Client: Which surface of the target, the transcriptional regulator MraZ, does this minibinder cover?

Consultant: It covers a patch of helices and neighbouring strands, where exposed hydrophobic side chains lie among charged ones. The binder meets it with its second and third helices. All structures and outcomes here come from comparing computed interfaces, and none is measured.

Client: Here is the target sequence: MFSGESYLSLDDKGRLAIPARFRDGLRDSCASQLMSVIDPASSAQRLLLYPLDEWTLVVEQLKGMPNADPVANRFKSLFVGRSVPVEVDKQGRILLPPKHREHARLDSRVVLVGQITKFEIWDEQAWNDYCGTNAEELDLNGMGEGSPLRTLSY

And here is the starting binder: SALEALIAQFDEAKELARRGELSVEEAVRRFRDIRRLFQALLRREAAGGGESEALSAYRKRIYRAFADLLLEAFAREQQ

A model of the two together, with the target as the first chain:
């Protein structure tokens, strides 16, 4: 389980040091093998970083969607077709692909956000803007009756 | 043995992929089985005092190979 924000530096070759607190879990669960993914569904330009085992669960769900649905087919092409395997090296770093760094407009400062079973990678300024420009707070009581968030106990 | 079963699973997946016959569904299922077999091997090594460097390096190579096999299988099925 991965949580919290980590403010990190991206070096001139595109390497990112994975925080030490996550390294044992990644070694144990997925042999430090990850998948870097361009998020096709987000208006914010971010990357998703999946442990390999978690990524295969998403692929399994996607294989069950009909190819005749053009939205589902486009999502498959963007999510899976642009995925790139990465691994945590002996120094604890991953190398982000150039096209992924370009997509997310990554500068030297990045934020790694734990998302329970995966991570998000953001440019630091983009992350701060995303958190700040979402000044409208979630109104769980105003959500539609079908929303799972209305019944969340927290 | 768990190691022999793991090698067989991987060799079969590679052969199917070479022939263009490894589906996404089959690749996912074989990866899940290989992951289970590695976890059993690692559990035995932990009881004996830790994970061997050779087993850990082999696990990394196999997992990376399966990531590539999955991507190749997906690309074939999108044609």
């Amino acid at each position: 389980m991965f949580s919290g924000e980590s403010y990190l530096s991206l070096d001139d070759k595109g390497r990112l040091a994975i925080p030490a607190r996550f390294r044992d879990g990644l070694r144990d669960s997925c042999a430090s093998q990850l998948m870097s993914v361009i998020d096709p569904a987000s208006s914010a330009q971010r990357l998703l970083l999946y442990p390999l085992d978690e990524w295969t669960l998403v692929v399994e769900q996607l294989k069950g969607m009909p190819n005749a649905d053009p939205v589902a087919n486009r999502f498959k092409s963007l999510f899976v077709g642009r995925s790139v395997p990465v691994e945590v090296d002996k120094q604890g770093r991953i190398l982000l692909p150039p096209k992924h760094r370009e997509h997310a407009r990554l500068d030297s400062r990045v934020v790694l956000v734990g998302q329970i079973t995966k991570f998000e990678i953001w440019d630091e300024q983009a992350w701060n803007d995303y958190c700040g420009t979402n000044a409208e707070e979630l109104d769980l009581n105003g959500m539609g009756e079908g929303s799972p968030l209305r019944t969340l106990s927290y | 043995s768990a190691l022999e079963a793991l090698i067989a699973q991987f060799d079969e997946a590679k052969e199917l992929a070479r022939r263009g016959e490894l589906s996404v569904e089959e690749a996912v299922r074989r990866f899940r089985d290989i992951r289970r077999l590695f976890q059993a091997l690692l559990r035995r090594e932990a009881a004996g005092g830790g994970e061997s460097e050779a087993l850990s390096a082999y696990r990394k190579r196999i997992y990376r190979a399966f990531a590539d096999l999955l991507l190749e299988a997906f690309a074939r099925e999108q044609q």

What does the substitution Y63F do?

Consultant: The binder's Tyr63, on the third helix, rests against the target's Cys30, Ala31, Gln33 and Leu52. Without its hydroxyl, computed binding goes down. Phe63 retains only Cys30 and Gln33, and the binder's Arg59 loses a hydrogen bond to the backbone of the target's Asp28, suggesting that the helix sits less snugly here.

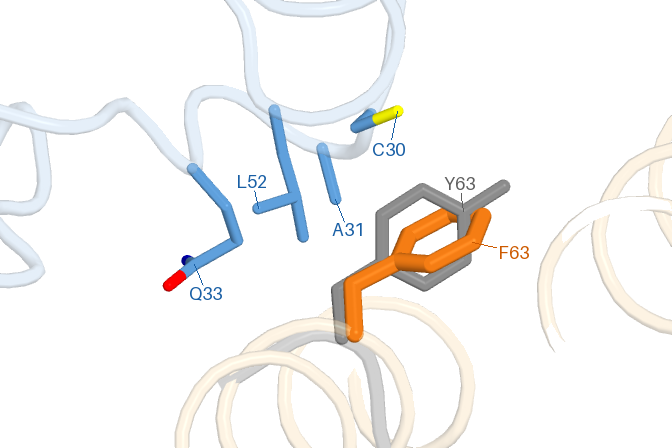
Y63F beside the target's Cys30, Ala31, Gln33 and Leu52, with the old side chain gray, the new one orange and target residues blue. These views use one predicted model apiece and draw its polar contacts as dashes; the text counts only contacts that most of the models share.

Client: What about R32E, on the second helix?

Consultant: Arg32 forms a salt bridge with the target's Glu60. Reversing the charge leaves computed binding about level. Glu32 only grazes the target's Leu57, so the bridge may be dispensable, or offset by new packing elsewhere. The starting binder stays the best design so far.

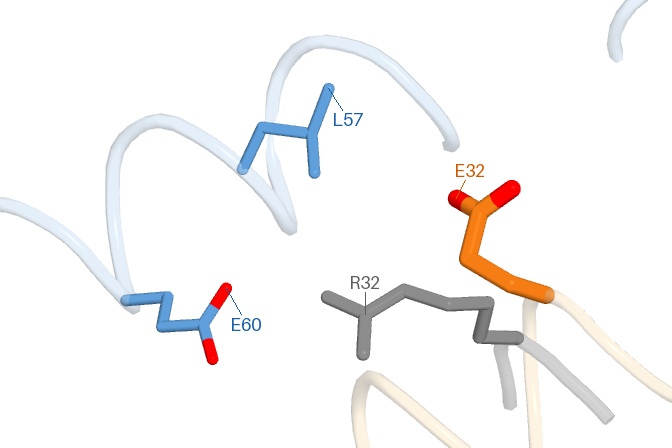
R32E near the target's Leu57 and Glu60.

Client: And L71F?

Consultant: Leu71 lies against the target's Trp55 and Pro85. Computed binding hardly moves. Phe71 reaches the target's Met35, Trp55, Val80 and Ser83 but leaves Pro85, apparently an even trade.

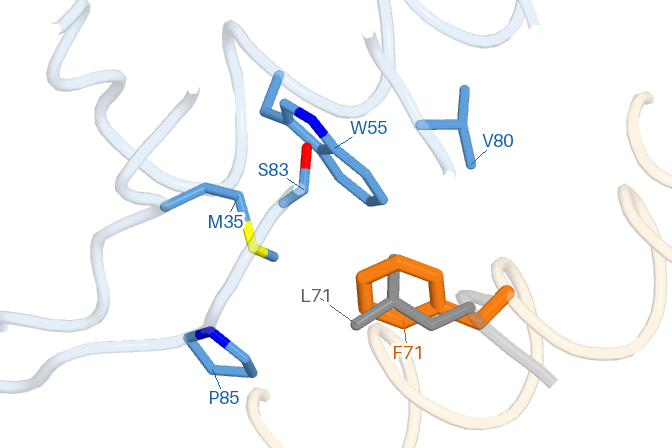
L71F among the target's Met35, Trp55, Val80, Ser83 and Pro85.

Client: How does F31E fare?

Consultant: The binder's Phe31 covers the target's Leu52, Asp53 and Thr56. Computed binding goes down sharply, and the model cannot place the binder reliably. Glutamate probably fails to replace the ring's hydrophobic packing while bringing a negative charge close to Asp53.

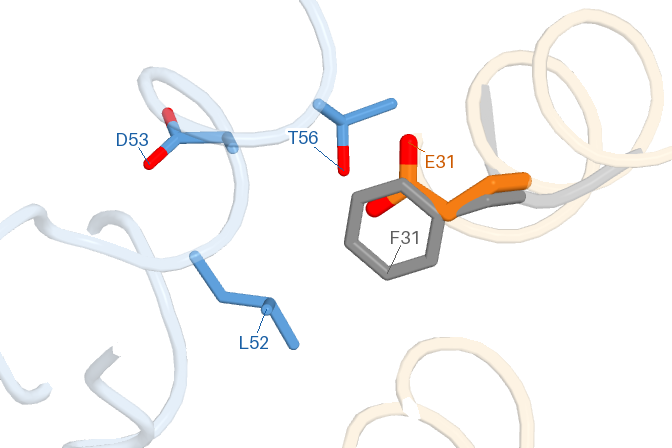
F31E with the target's Leu52, Asp53 and Thr56.

Client: Suppose R35N and K60S go in together.

Consultant: The binder's Arg35 makes a salt bridge with the target's Asp53 and a hydrogen bond to the backbone of Ser29, while its Lys60 leans on the target's Ala31. The pair sends computed binding far down, leaving no trustworthy pose. Both new side chains are short and neutral and may not reach those partners, but their effects cannot be separated.

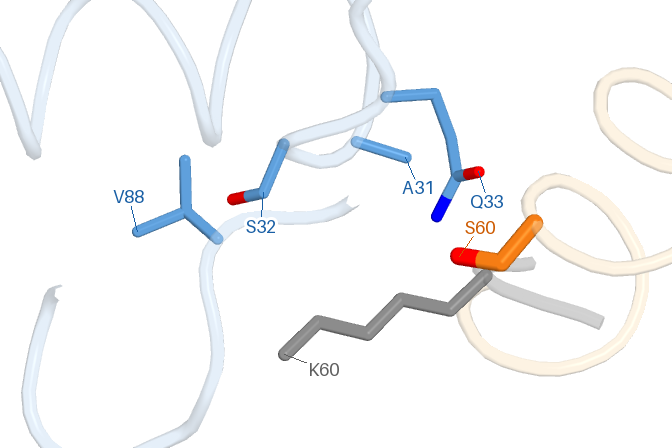
K60S near the target's Ala31, Ser32, Gln33 and Val88.

Client: What happens with E25Q plus F31W?

Consultant: The binder's Glu25 touches the target's Lys63, and Phe31 again covers the target's Leu52, Asp53 and Thr56. Computed binding goes down steeply, with no dependable placement. Tryptophan may be too bulky for that spot, though removing the charge near Lys63 could also matter.

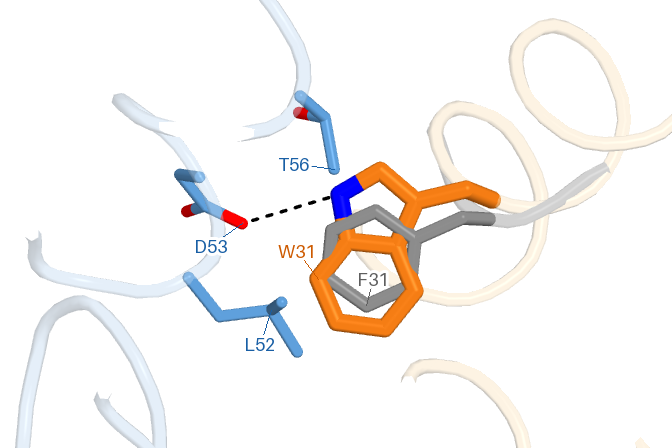
F31W with the target's Leu52, Asp53 and Thr56.

Client: And R64H?

Consultant: Arg64 only brushes the target's Gln33. With histidine, computed binding goes down by a wide margin. His64 makes faint contact with Gln33 and Pro85 on the target, and the contacts do not explain so large a loss.

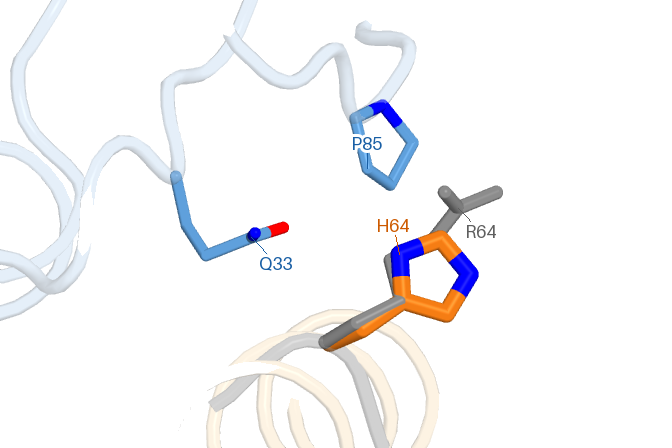
R64H near the target's Gln33 and Pro85.

Client: What about R35N paired with F74Y?

Consultant: Arg35 holds the target's Ser29 and Asp53, and Phe74 sits against the target's Lys76 and Val80. In this design computed binding goes down. Tyr74 keeps Val80 and adds hydrogen bonds to the backbone of the target's Lys76 and Ser77, while Asn35 scarcely reaches its old partners. The lost salt bridge is a plausible cause, since both designs with R35N fall, but neither isolates it.

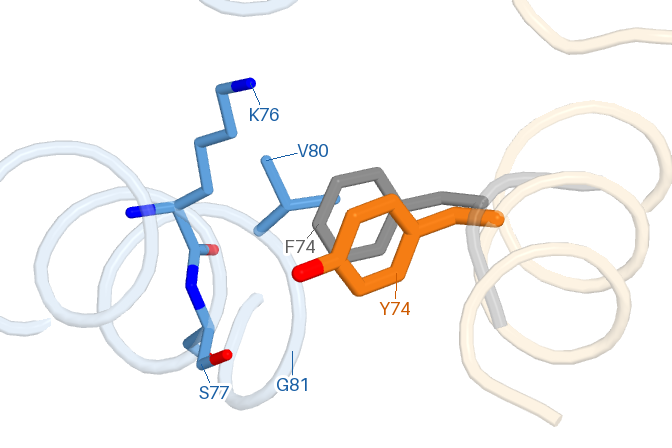
F74Y beside the target's Lys76, Ser77, Val80 and Gly81.

Client: What does V28I do?

Consultant: The binder's Val28, on the second helix, packs against the target's Glu60. Computed binding goes up, making this the best design so far. Ile28 keeps that contact and also reaches the target's Thr56, so the extra carbon probably fills a small gap between the helices.

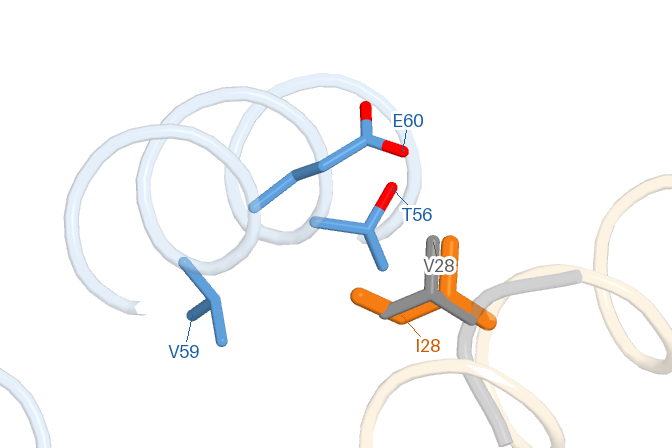
V28I facing the target's Thr56, Val59 and Glu60.

Client: On that background, how do K60R and Y63F do together?

Consultant: The binder's Lys60 touches the target's Ala31, and its Tyr63 touches the target's Cys30, Ala31, Gln33 and Leu52. Up goes computed binding, and both substitutions join the best design so far. Arg60 forms a salt bridge with the target's Glu87 and hydrogen bonds to Ser32 and the backbone of Val88. The binder's Arg64 also pairs with Glu87, while Phe63 keeps all its old partners except Leu52. Arginine's reach and multiple hydrogen-bond donors offer a likely explanation, especially as Y63F alone lowered computed binding earlier, but K60R has no design of its own to confirm it.

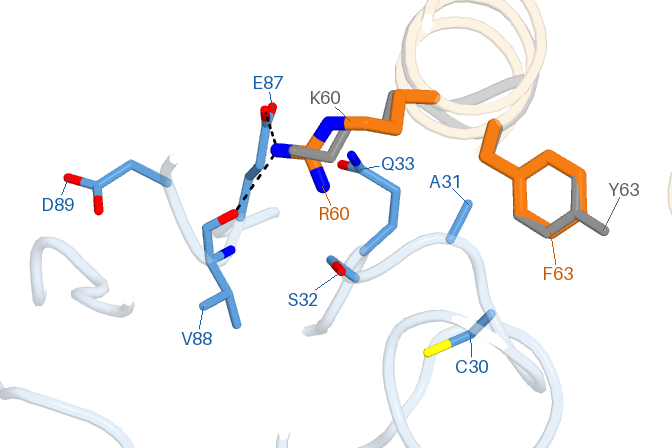
K60R and Y63F with the target's Cys30, Ala31, Ser32, Gln33, Glu87 and Val88.

Client: And adding L70I?

Consultant: Leu70 lies on the target's Trp55. The substitution makes computed binding go up, giving a new best design so far. Ile70 still touches Trp55, while the binder's Phe63 regains the target's Leu52 and its Arg64 trades the target's Glu87 for Pro85. Branching closer to the backbone may seat the third helix a little differently.

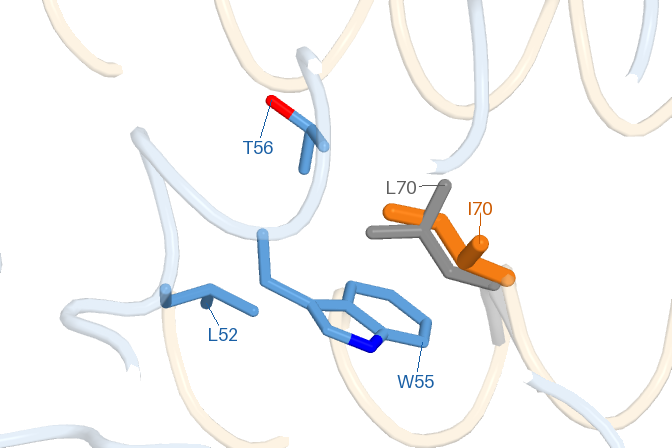
L70I near the target's Leu52, Trp55 and Thr56.

Client: How about V24L?

Consultant: Val24 packs against the target's Lys63. Computed binding goes down, so valine stays. Leu24 keeps Lys63 and adds the target's Val59, so the contacts give no clear reason. Touching more residues need not mean fitting better.

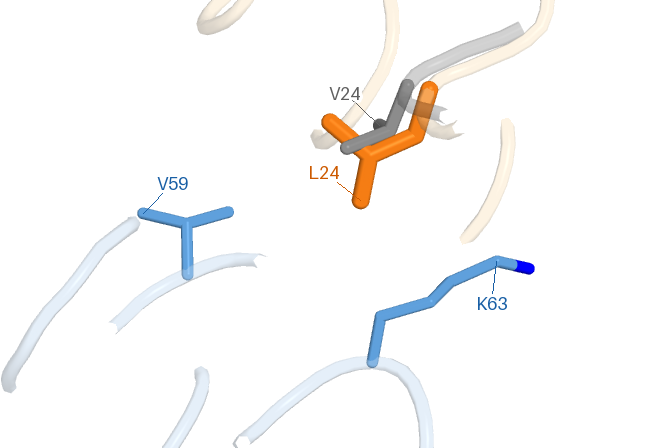
V24L beside the target's Val59 and Lys63.

Client: What comes of S56E with Q78R?

Consultant: The binder's Ser56 has no consistent partner, and its Gln78 just skims the target's Ser77. Computed binding is essentially unchanged. Glu56 grazes the target's Arg27. Arg78 hydrogen-bonds to the target's Asn73 and Ser77 but sits near the positive Lys76, which may cancel the benefit.

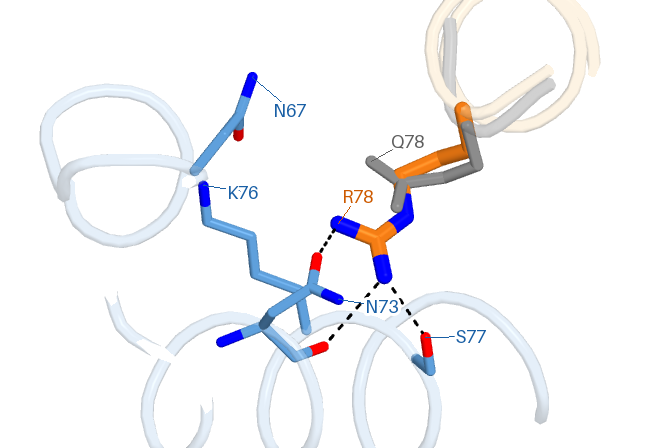
Q78R near the target's Asn67, Asn73, Lys76 and Ser77.

Client: And Q39Y?

Consultant: Gln39, on the second helix, makes no lasting contact with the target. With tyrosine, computed binding goes down a long way. Tyr39 makes none either, so the contacts leave this unexplained.

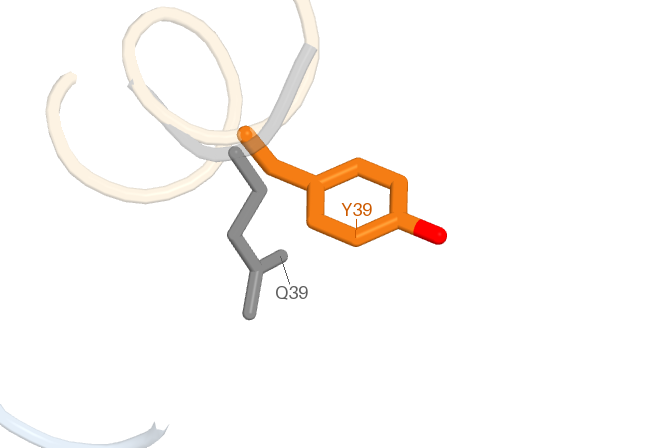
Q39Y, with no target residue close enough to be drawn.

Client: What does L42R do?

Consultant: Leu42 also has no regular partner on the target. Computed binding holds about steady. Arg42 gains a salt bridge to the target's Asp28 but approaches its Arg27, so attraction and repulsion may balance.

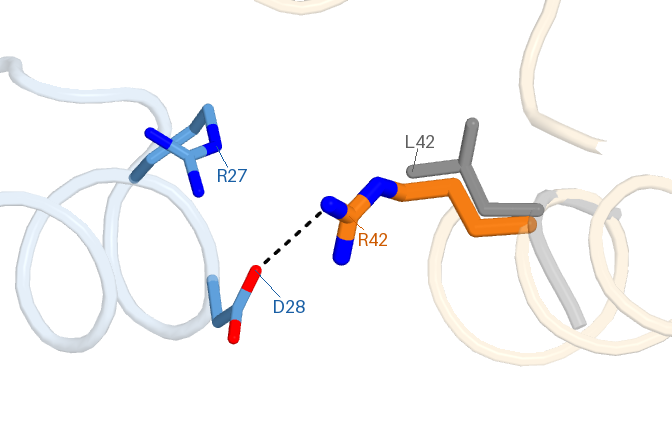
L42R beside the target's Arg27 and Asp28.

Client: What about S56E by itself?

Consultant: In the best design so far, Ser56 still has no stable contact. There is no real change in computed binding. Glu56 only brushes the target's Arg27, probably too loosely to count.

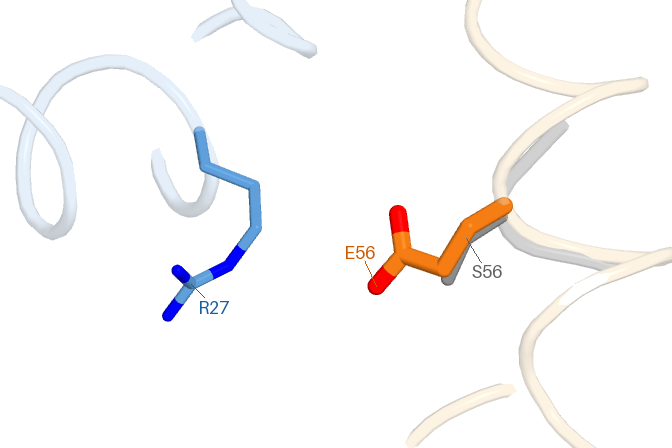
S56E near the target's Arg27.

Client: How do R32Y and L71I fare as a pair?

Consultant: The binder's Arg32 pairs with the target's Glu60, and its Leu71 nestles against the target's Met35, Trp55 and Pro85. Computed binding goes down heavily. The binder shifts, with Tyr32 touching the target's Asp53 and Thr56 just as Phe31 loses both. Ile71 keeps Trp55 but swaps Met35 and Pro85 for the target's Val80 and Ser83. Since R32E gave up the salt bridge without a predicted cost, displaced packing seems the likelier cause, though either substitution could be responsible.

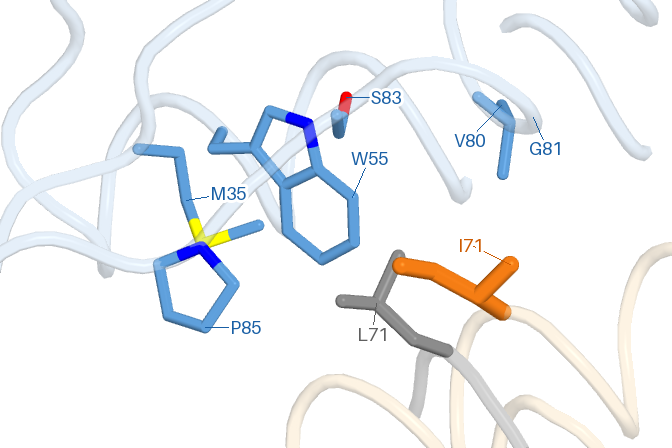
L71I among the target's Met35, Trp55, Val80, Gly81, Ser83 and Pro85.

Client: And Q78R alone?

Consultant: Gln78 makes only glancing contact with the target's Ser77. Computed binding stays roughly where it was. Arg78 again hydrogen-bonds to the target's Asn73 and Ser77, and the nearby charge of Lys76 again may offset that.

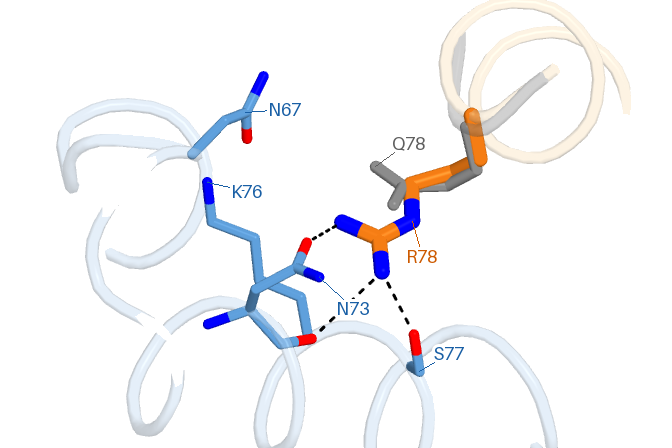
Q78R with the target's Asn67, Asn73, Lys76 and Ser77.

Client: Which design comes out best overall?

Consultant: The one carrying V28I, K60R, Y63F and L70I. Its computed binding is far above that of the start, and its interface is predicted with confidence. Its sequence is: SALEALIAQFDEAKELARRGELSVEEAIRRFRDIRRLFQALLRREAAGGGESEALSAYRRRIFRAFADLILEAFAREQQ

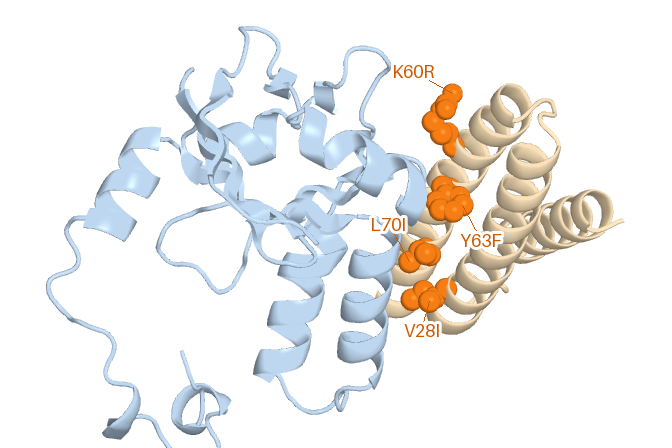
The whole final complex, with the target pale blue, the binder pale orange and the side chains that differ from the start as orange spheres.

Client: So what does this target want from a binder?

Consultant: The predictions favor a closely fitted hydrophobic middle. On the binder's second helix, that means Phe31 over the target's Leu52, Asp53 and Thr56, and Ile28 against the target's Thr56, Val59 and Glu60. On the third, it means an aromatic ring at position 63 beside the target's Cys30 and Leu52, Ile70 and Leu71 on the target's Trp55, and Phe74 on its Val80. Phenylalanine is tolerated at 71, while at 63 it is favored only in designs that also carry Arg60.

Around that middle, they favor long, positive side chains. The binder's Arg35 pairs with the target's Asp53, its Arg60 pairs with the target's Glu87, and its Arg59, which is never varied, holds the backbone of the target's Arg27 and Asp28. The salt bridge from Arg32 looks less important, and new arginines next to the target's own positive charges bring no predicted gain.

They argue against glutamate at binder position 31, leucine at 24, histidine at 64 and tyrosine at 39, although the last two positions make little or no contact. With less certainty, because these appear only in pairs, they also argue against tryptophan at 31, shorter side chains at 35 and 60, and combining Tyr32 with Ile71.